Student: One target residue catches my eye before any other: a cysteine near the end of a helix, just before the chain runs into a polar loop. The target is an Arm DNA-binding domain-containing protein from Bacteroidales, and the binder is an antibody Fv. Here are the sequences I'm starting from.
Target: MATLKLTIFKAKVLKNGRHKIRVAVCHKRETSYIVTNFIIDSESQFKNGQVVKRPDASIMNTKLRNLLNEYQEALDSIKNPSLYDCSQLKNLIVHRCQSNTCPSFKEVSTTYVHIHQC
Starting design: VH: QVQLVQSGAEVKKPGSSVKVSCKASGGIFSNYGFSWVRQAPGQGLEWMGGIKPLLGFINYAQKFQGRVTITADESTSTAYMELSSLRSEDTAVYYCARSELGRSGGGLTYWGRGTLVTVSS VL: DIQMTQSPSTLSASVGDRVTITCRASEGIENWLAWYQQKPGKAPKLLIYKASNLQSGVPSRFSGSRSGTEFTLTISSLQPDDFATYYCQQYYNSPFTFGGGTKVEIK

In silico complex, binder last:
């Protein structure tokens, strides 16, 4: 069963020491990641899947939970997730959130990582 | 009470740009998708593009790719659409509209009043 | 792009009539279709989403159905408030295209 959770990369930081929050897609004992636009100031502001130690933590956690629910809905809509490896499943989840299509296996394999960030 | 308040009518010359704003109230801004739809006089509805601020996704209709820029400012709860290199056929009412996210969401549930943009020499 | 062919373009009807408007998608869109009503000088109003779900506040005389790539909006008993232009829209894949519209006029 594929699972989704929020995480950070402790070793991968932006120039000013800040971290982007990511969604870990765990499937078939492998992990793929969806980068989010949510940024924290240091790794100490992220504990147990939640933002901590900042004034806007409650608001950020509400938004992150809503984001995770959107990706969870997309995952739940995929009829046979076992047909895909972890990277393919992650790409299908992202694509499903960008549109309401269920792209073919060929499309998922060749068009992954077309995530348009503002 | 959901409201989408759009900026006022504009008269523009060919070759210029226009930026229309859409201030949203009701709910948390990032929980929604925002679309821009235009309607030329006496014509039907034409989807131009949309933004899902929570996820950071922006989509444009190919017809407008390269001329349209859709942005959002969460701190002011405002979505924007900028159309450049204006031509007379861009004369239309420009609507912003809001949708719910996810599979249970659907359709453009709330609409602004529209912004008339007139392009004439 | 997915083309939405809407018919008829104009429809004359009397109060009390059963009105049927159709919209055909150029490819499969599952149930990702919405219907809108628009009156002159006003923004469109959502009537039906996901092909058959009635939007809150919309009278029950409106209904939507799907058969393959063909979608139908039905008004079971036309009321004076229903004289308007109706549009379908697919939101299966970008660009989320509209049909050409159906104007419902007084006979």
């Amino acid at each position: 069963m594929a699972t989704l959770k929020l995480t950070i990369f402790k070793a991968k930081v932006l120039k000013n020491g800040r971290h982007k929050i990511r969604v870990a897609v765990c499937h078939k004992r492998e992990t793929s990641y969806i980068v989010t636009n949510f940024i924290i100031d240091s790794e100490s502001q992220f504990k147990n899947g939640q933002v901590v130690k900042r004034p806007d933590a409650s608001i950020m956690n509400t938004k992150l939970r809503n984001l995770l629910n959107e990706y969870q809905e997309a995952l739940d809509s995929i009829k046979n997730p076992s047909l895909y490896d972890c990277s393919q499943l992650k790409n299908l989840i992202v694509h499903r959130c960008q549109s309401n299509t269920c792209p073919s296996f060929k499309e998922v394999s060749t068009t992954y990582v077309h995530i348009h960030q503002c | 009470q959901v409201q989408l308040v759009q900026s006022g009518a504009e008269v523009k010359k060919p070759g210029s740009s226009v930026k229309v704003s859409c201030k949203a109230s009701g709910g948390i801004f990032s929980n929604y998708g925002f679309s821009w739809v235009r309607q030329a006089p006496g014509q039907g509805l034409e989807w131009m593009g949309g933004i899902k601020p929570l996820l950071g996704f922006i989509n444009y209709a190919q017809k407008f790719q390269g001329r349209v820029t859709i942005t959002a400012d969460e701190s002011t709860s405002t979505a924007y659409m900028e159309l450049s290199s204006l031509r007379s056929e861009d004369t239309a009412v420009y609507y912003c509209a809001r949708s719910e996210l996810g599979r249970s969401g659907g359709g453009l549930t709330y609409w602004g009043r529209g912004t008339l943009v007139t392009v004439s020499s | 792009d997915i083309q939405m062919t809407q018919s008829p373009s104009t429809l004359s009807a009397s109060v009390g009539d059963r009105v049927t408007i159709t919209c055909r998608a150029s490819e499969g869109i599952e149930n990702w279709l919405a219907w809108y009503q628009q009156k002159p000088g006003k923004a469109p109003k959502l009537l039906i989403y996901k092909a058959s779900n009635l939007q809150s506040g919309v009278p029950s005389r409106f209904s939507g159905s799907r058969s393959g790539t063909e979608f139908t909006l039905t008004i079971s008993s036309l009321q004076p408030d229903d004289f308007a232009t109706y549009y379908c829209q697919q939101y299966y894949n970008s660009p989320f295209t509209f049909g050409g519209g159906t104007k419902v006029e007084i006979k």
The cysteine is C97. What surrounds it?

Tutor: Residues are counted sequentially along each chain. In the starting design, VH K52 uses its side chain to hydrogen-bond the backbone of the target's C97, while VH L55 and F57 rest against C97 itself. Nearby, another target helix offers K63, N66, L67, E70, Y71 and E73, which mix charge with greasy surface. After C97 come Q98 and S99, then the loop N100, T101 and C102, where VL sits. Structures, gains, losses and ties here are all computed estimates, not measurements.

Student: Take a design with two changes, S30Y in CDR-H1 of VH and W32Y in CDR-L1 of VL. How does it fare?

Tutor: It ranks higher than the starting design, so both changes carry forward in the current lead. VH S30 only grazed the target's K63, whereas Y30 lies against it. VL W32 made slight contact with target N100, and Y32 does little more, grazing R96 and N100. VH L54 gives up its contact with target F38. A plausible reason is that tyrosine's larger surface covers K63 better than serine's, but the two changes came together and can't be credited separately.

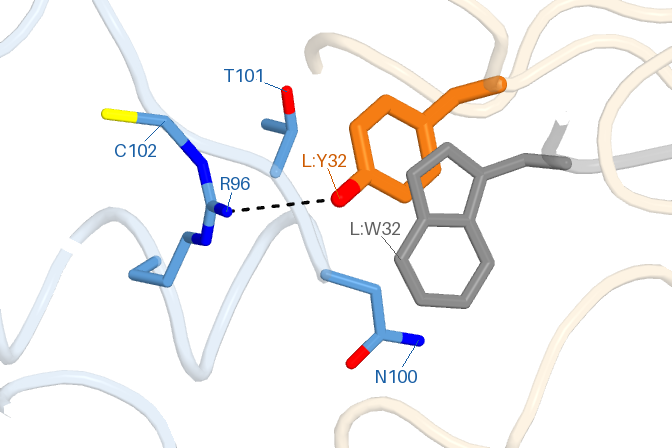
VL W32Y near target residues R96, N100, T101 and C102, with the old side chain in gray, the new one in orange and the target in blue. Throughout, dashed lines are the polar contacts of just the one model drawn; the text follows the consensus of the predictions, so the two can differ.

Student: Now three VH changes on that lead: Y30F in CDR-H1, with K52L and L55V in CDR-H2.

Tutor: Predicted affinity decreases sharply, and the current lead stays. In the lead, Y30 covers K63, the K52 side chain hydrogen-bonds the backbone of C97, and L55 nestles against L67, E70 and Y71. The model can't place the changed binder reliably, so there are no new contacts to read. One likely factor is that leucine's side chain cannot form the hydrogen bond that K52 makes, though the three changes aren't separated.

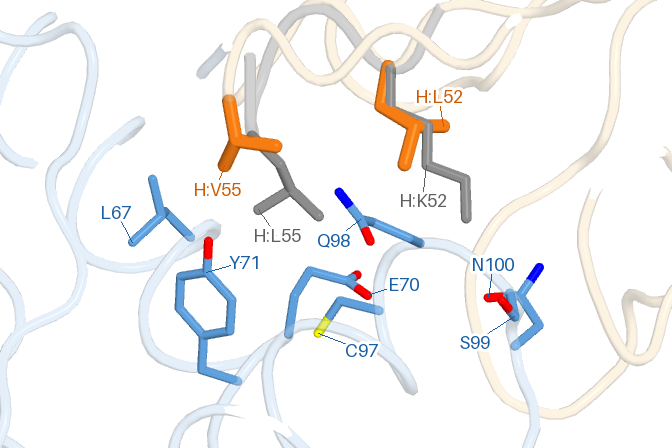
VH L55V and K52L, with the variant laid onto the earlier design's pose, near target residues L67, E70, Y71, C97, Q98, S99 and N100.

Student: What about Y30S in VH, together with E30D in CDR-L1 and Y92F in CDR-L3 of VL?

Tutor: This design ranks far lower, and the lead is unchanged. VH S30 slips back to grazing K63, and VL D30 loses E30's faint touch on target R96. VL F92 actually gains: it rests on T101 and pairs with it backbone to backbone, where Y92 had only brushed S99 and C102. The whole binder also shifts, bringing VH N59 into a hydrogen bond with the backbone of Q98 and VL N93 against T101. Serine is probably too small to shield K63 as tyrosine does, but that alone need not explain so large a drop.

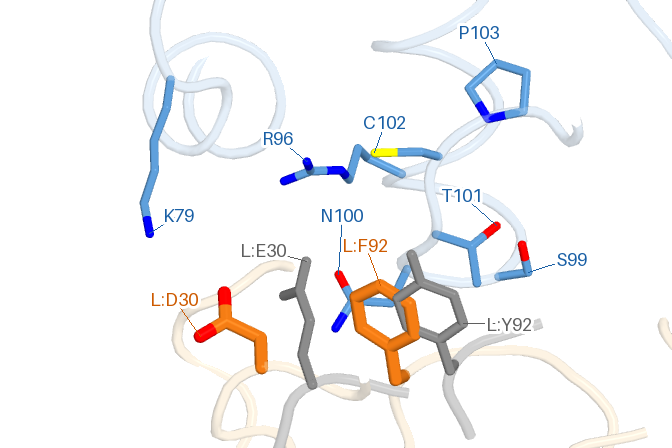
VL Y92F and E30D near target residues K79, R96, S99, N100, T101, C102 and P103.

Student: Suppose CDR-H2 of VH takes K52R and L55D.

Tutor: The pair is computed to be strongly unfavorable, so neither is kept. R52 loses the hydrogen bond to C97's backbone and makes only glancing contacts with L67, Y71, C97, T101 and P103. D55 leaves E70 and Y71 for F38 and L67, and its backbone bonds to target N37. As the binder shifts, VH Y30 reaches I59 and VL Y92 reaches H95, but VH F57 comes away from Y71 and C97. An acidic side chain is probably a poor match for a greasy patch that also holds the acidic E70.

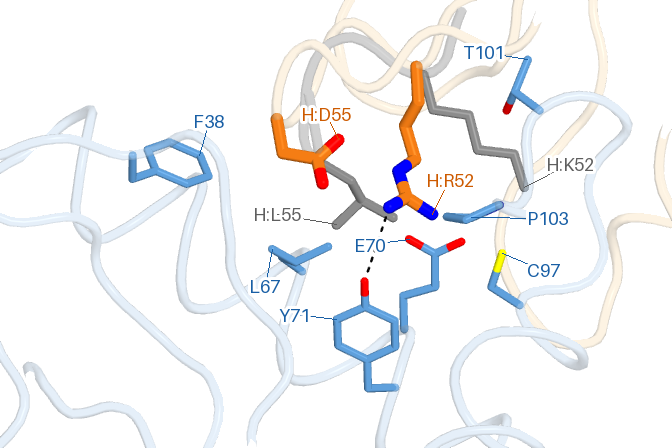
VH L55D and K52R, with the old binder laid onto the new pose, near target residues F38, L67, E70, Y71, C97, T101 and P103.

Student: And L55F in VH with F96Y in CDR-L3 of VL?

Tutor: The result is a tie: predicted affinity is essentially unchanged, and the lead stays as it was. VH F55 keeps L67, E70 and Y71 and adds C97. VL F96 had only grazed Q98 and S99, while the Y96 side chain hydrogen-bonds the backbone of both and sits against S99. Against that, VH F57 loses Y71. The gains and the loss may offset each other, but the contacts can't prove it.

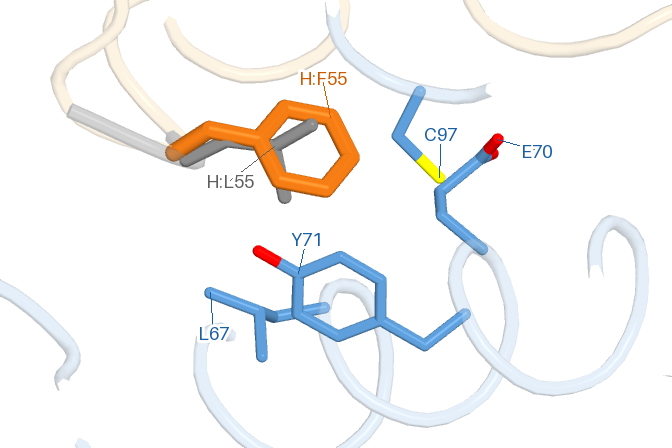
VH L55F near target residues L67, E70, Y71 and C97.

Student: Here is a VH trio: Y30E, L55F, and R103M in CDR-H3.

Tutor: It ranks lower, and the lead holds. E30 stays against K63 and forms a salt bridge with it, but framework E74 loses its own salt bridge to the same lysine. F55 again covers L67, E70, Y71 and C97, while F57 again leaves Y71. M103 only skims E73 and S77, where R103 had rested on both and bonded to E73 through its backbone. The pose shifts, with new contacts from VH I28 to K63, VH L54 to F38 and the VL Y91 backbone to N100. Losing a positive charge beside acidic E73 may hurt, though the trio hides each change's share.

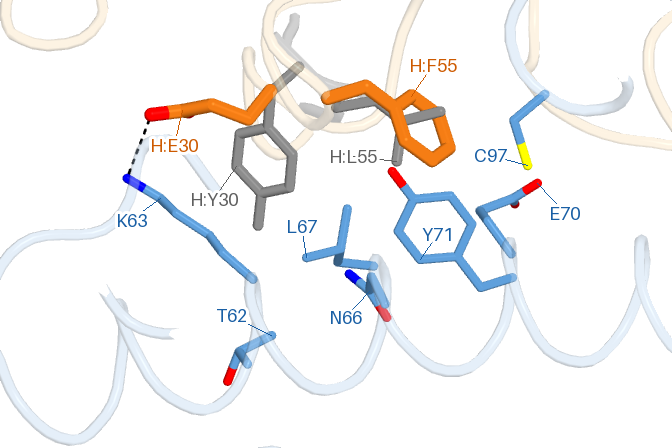
VH L55F and Y30E near target residues T62, K63, N66, L67, E70, Y71 and C97.

Student: Next, G105A in CDR-H3 of VH and S94L in CDR-L3 of VL.

Tutor: This design ranks higher, and both changes join the current lead. VH G105 had no steady partner, but A105 rests against target N100. VL S94 grazed S99, and L94 lightly touches Q98 as well. Even alanine's small side chain offers surface that glycine lacks, which may help, but the pair was tried only together.

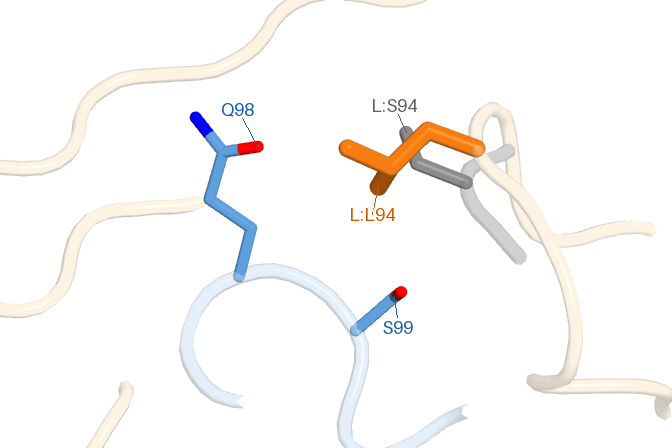
VL S94L near target residues Q98 and S99.

Student: Two aromatic changes in CDR-L3 of VL, then: Y91F and L94F.

Tutor: Predicted affinity stays about level, so the lead keeps Y91 and L94. F91 gains a backbone hydrogen bond to N100, where Y91 had just brushed S99 and T101. F94 settles against Q98 and S99 more firmly than L94 did. The interface looks fuller, yet the ranking doesn't move, and the contacts don't say why.

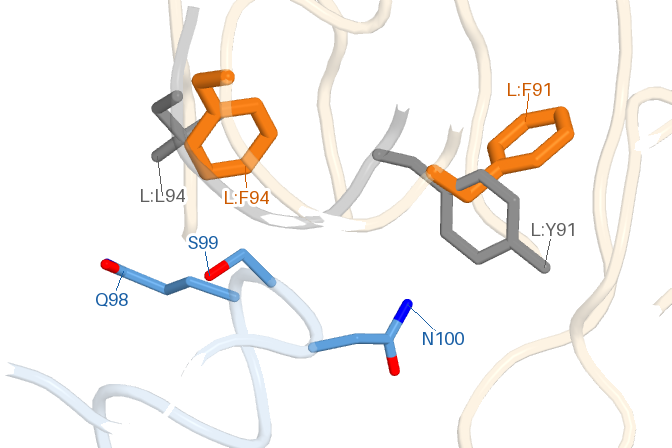
VL L94F and Y91F near target residues Q98, S99 and N100.

Student: How about L101N in CDR-H3 of VH, with Y91W and Y92S in CDR-L3 of VL?

Tutor: No real difference is predicted, and the lead stays. That is surprising, because contacts disappear. VH N101 gives up L101's place against E70, and the backbone bonds from VH G102 to E70 and R103 to E73 go too. VL S92 loses Y92's backbone bond to T101 and most of its contact there, while W91 still only grazes S99, T101 and now N100. Nothing in the contacts accounts for the tie.

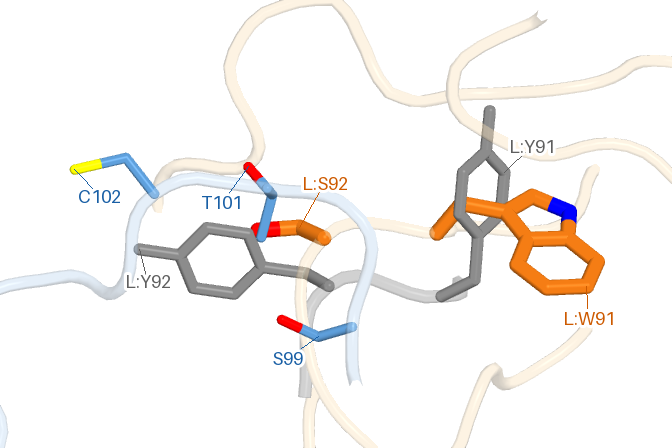
VL Y92S and Y91W near target residues S99, T101 and C102.

Student: What if VH takes F57P in CDR-H2 while VL takes Y32H and Y91L?

Tutor: The combination is expected to reduce affinity greatly, and it is dropped. VH F57 lay across Y71, V94, C97 and Q98, and P57 holds none of them. VL H32 loses Y32's contact with T101, and L91 loses Y91's light touches. The pose shifts, VH I58 picks up Q98, and VH L101, G102 and R103 lose their links to E70 and E73. Proline has no aromatic ring to spread over that surface, a likely part of the trouble, though three changes share the result.

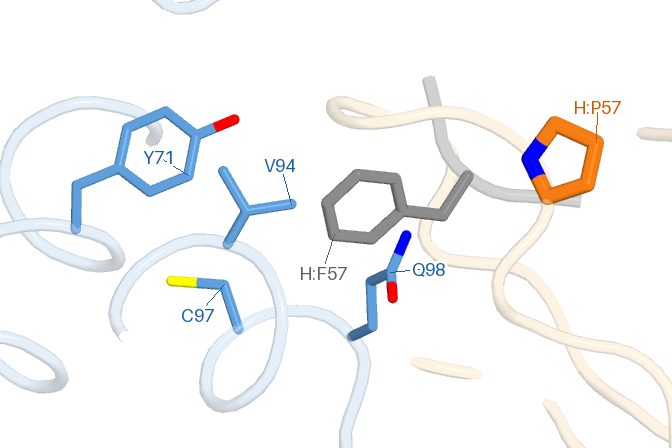
VH F57P near target residues Y71, V94, C97 and Q98.

Student: Let me ask about two tryptophans in VH, L54W and L101W.

Tutor: They rank far lower together, so the lead is untouched. L54 sits against K63, N66 and L67, and L101 against E70. With both replaced, the model gives no trustworthy placement, so the new contacts are unknown. Tryptophan is much bulkier than leucine and may not fit at one or both positions.

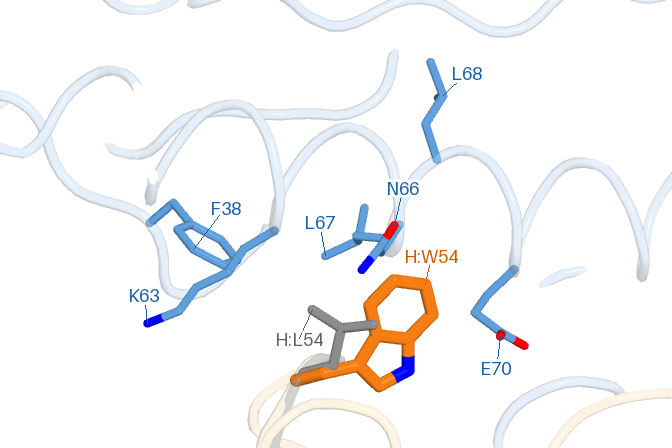
VH L54W, with the variant laid onto the earlier design's pose, near target residues F38, K63, N66, L67, L68 and E70.

Student: And a smaller step at that position, L54F, combined with E100D in CDR-H3 of VH and E30Q in VL?

Tutor: Predicted affinity again falls steeply, and the lead remains. Once more the binder can't be placed with confidence. What was at stake is mostly L54's hold on K63, N66 and L67, since VH E100 only grazed N100 and VL E30 only grazed C102. Phenylalanine is also larger than leucine, so size may matter here, but this design can't isolate it.

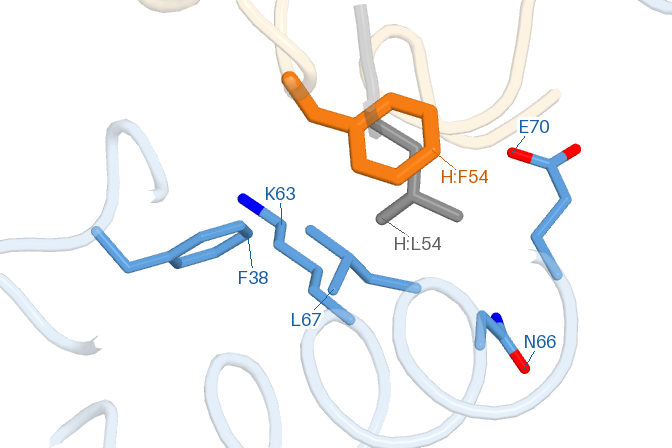
VH L54F near target residues F38, K63, N66, L67 and E70.

Student: Consider L55T and G56A in VH with F96L in VL.

Tutor: That is computed to be highly unfavorable, and none of it is kept. L55 covered L67, E70, Y71 and C97. T55 keeps only L67, plus a backbone bond to N37. A56 grazes N37 just as G56 did, and VL L96 loses F96's contact with S99. The pose shifts: VH K52 forms a salt bridge with E70 and VL Y91 meets T101, but VH F57 leaves Y71 and V94, and L101 leaves E70. Threonine is smaller and more polar than leucine, so it probably covers this greasy patch poorly.

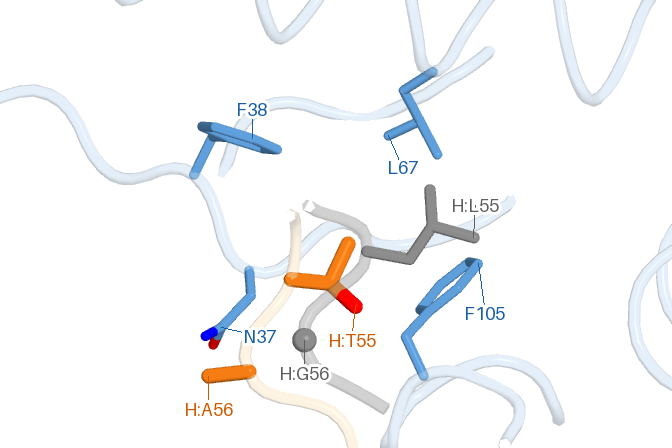
VH L55T and G56A, with the old binder laid onto the new pose, near target residues N37, F38, L67 and F105.

Student: Then Y30D and K52R, both in VH?

Tutor: The design ranks far lower, even though both new side chains find opposite charges. D30 makes a salt bridge with K63, and R52 makes one with E70. The price is K52's hydrogen bonds to the backbone of C97 and Q98, along with F57's contact with Y71, L101's with E70 and R103's backbone bond to E73. L54 does regain F38. It seems the new charge pairs don't repay what is lost, and the lead stands.

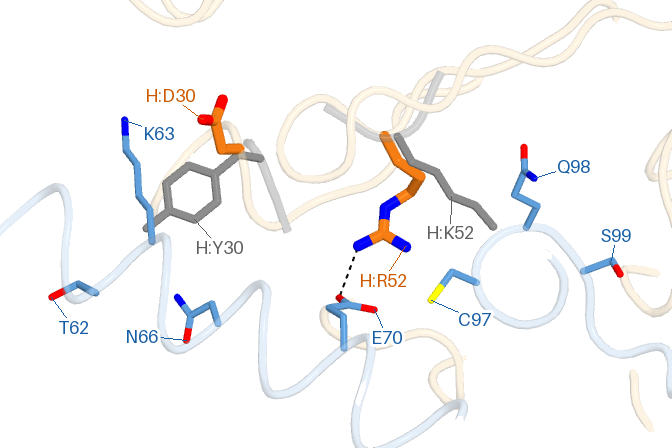
VH K52R and Y30D near target residues T62, K63, N66, E70, C97, Q98 and S99.

Student: What do G33A in CDR-H1 of VH and Y92F with N93S in CDR-L3 of VL do?

Tutor: They leave predicted affinity roughly where it was, so the lead isn't replaced. VH position 33 has no steady contact before or after. VL F92 pairs backbone to backbone with N100 and T101 and rests on both, a little more than Y92 managed. VL S93 loses N93's hydrogen bond to H95, VH R103 loses its backbone bond to E73, and VL F96 loses S99. Phenylalanine keeps the aromatic ring, which may help these gains balance the losses.

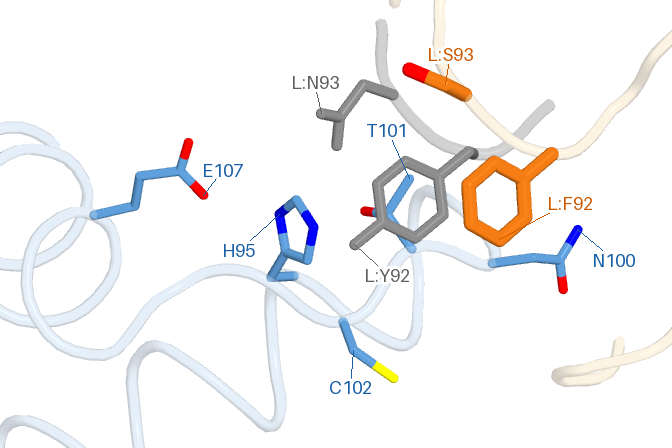
VL Y92F and N93S near target residues H95, N100, T101, C102 and E107.

Student: Now L55F and L101T in VH, with F96W in VL.

Tutor: This one ranks higher, and all three changes enter the current lead. VH F55 covers the same four residues as L55: L67, E70, Y71 and C97. VH T101 trades L101's greasy contact with E70 for a hydrogen bond. VL W96 hydrogen-bonds target S99 and lies against S99 and N100, while F96 reached only S99. Elsewhere, VH S99 bonds to N100, VH R103 meets F105, and the VL Y32 side chain bonds to T101's backbone, though VL Y92 loses its contact with T101. A polar threonine probably suits charged E70 better than leucine does, but the credit belongs to the trio.

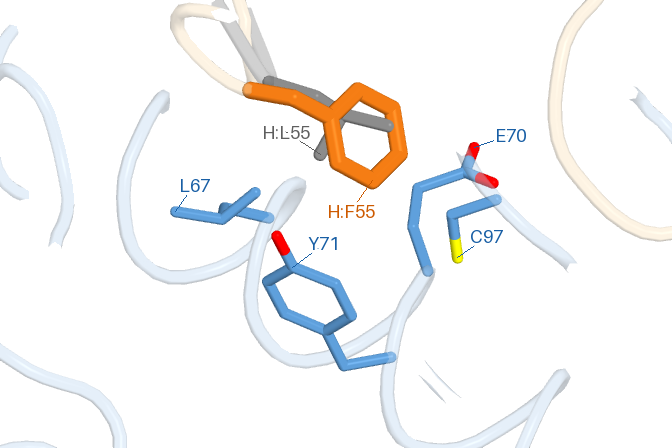
VH L55F near target residues L67, E70, Y71 and C97.

Student: And three VL changes on that lead: N31D in CDR-L1, L94S and W96Y?

Tutor: They are expected to reduce affinity, so the lead stays. D31 loses N31's faint touch on E107, and S94 loses L94's on Q98 and S99. Y96 swaps W96's contacts with S99 and N100 for a hydrogen bond to the backbone of Q98. VL Y92 gains H95, but VH R103 leaves E73 and F105, and VL Y32 loses its bond to T101's backbone. Bringing a negative charge near acidic E107 may not help, though the shares can't be divided.

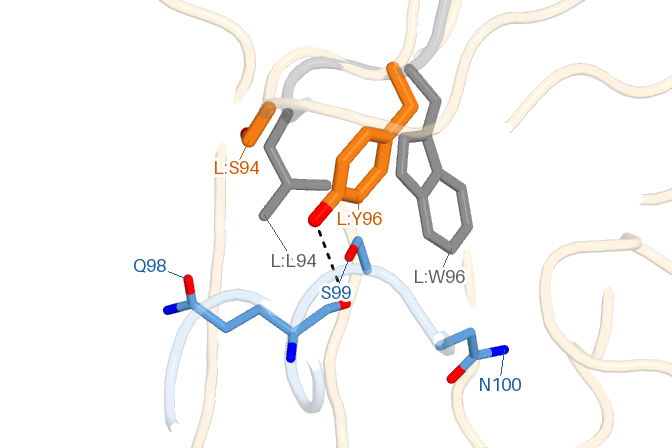
VL W96Y and L94S near target residues Q98, S99 and N100.

Student: Which design comes out on top, and what does it contain?

Tutor: The best is the current lead, with S30Y, L55F, L101T and G105A in VH, and W32Y, S94L and F96W in VL. It ranks far higher than the starting design, and its interface is modelled with confidence. Whether it really binds is unknown.
Final design: VH: QVQLVQSGAEVKKPGSSVKVSCKASGGIFYNYGFSWVRQAPGQGLEWMGGIKPLFGFINYAQKFQGRVTITADESTSTAYMELSSLRSEDTAVYYCARSETGRSAGGLTYWGRGTLVTVSS VL: DIQMTQSPSTLSASVGDRVTITCRASEGIENYLAWYQQKPGKAPKLLIYKASNLQSGVPSRFSGSRSGTEFTLTISSLQPDDFATYYCQQYYNLPWTFGGGTKVEIK

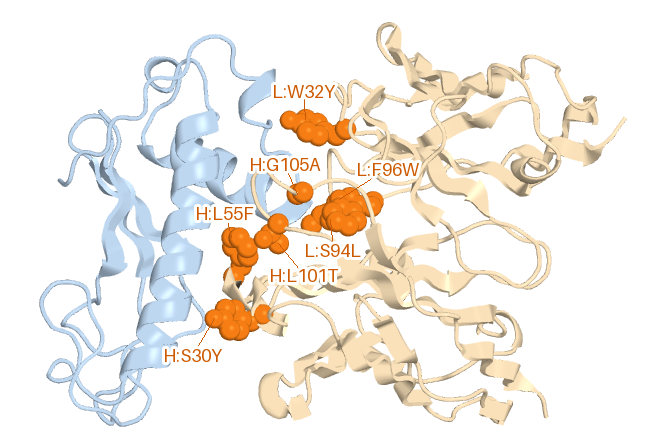
The whole final complex, with the target in pale blue, the binder in pale orange and the side chains that differ from the start as orange spheres.

Student: So what does this target want from a binder?

Tutor: The predictions favor a greasy, well-fitted CDR-H2. VH 55 wants a large hydrophobic side chain over L67, E70, Y71 and C97: leucine and phenylalanine both serve, while designs with valine, threonine or aspartate there fall far behind. Keep leucine at VH 54, since both designs with a bulkier aromatic there do badly, and keep F57 across Y71, V94, C97 and Q98. Keep K52 for its bonds to the backbone of C97 and Q98, because even arginine appears only in designs that rank far lower.

At VH 30, tyrosine over K63 is the best choice seen, and acids there don't pay off despite their salt bridges. Near E70 and E73, the best design has threonine at VH 101 and arginine at VH 103. On the loop side, tyrosine at VL 32 and tryptophan at VL 96 serve T101, S99 and N100, while VL 91 and 92 tolerate some substitutions. Avoid shrinking the greasy contacts, crowding VH 54, or trading K52's backbone bonds for a new charge pair. Since every design combined changes, treat each of these as a well-supported guess about a position, not a proven effect.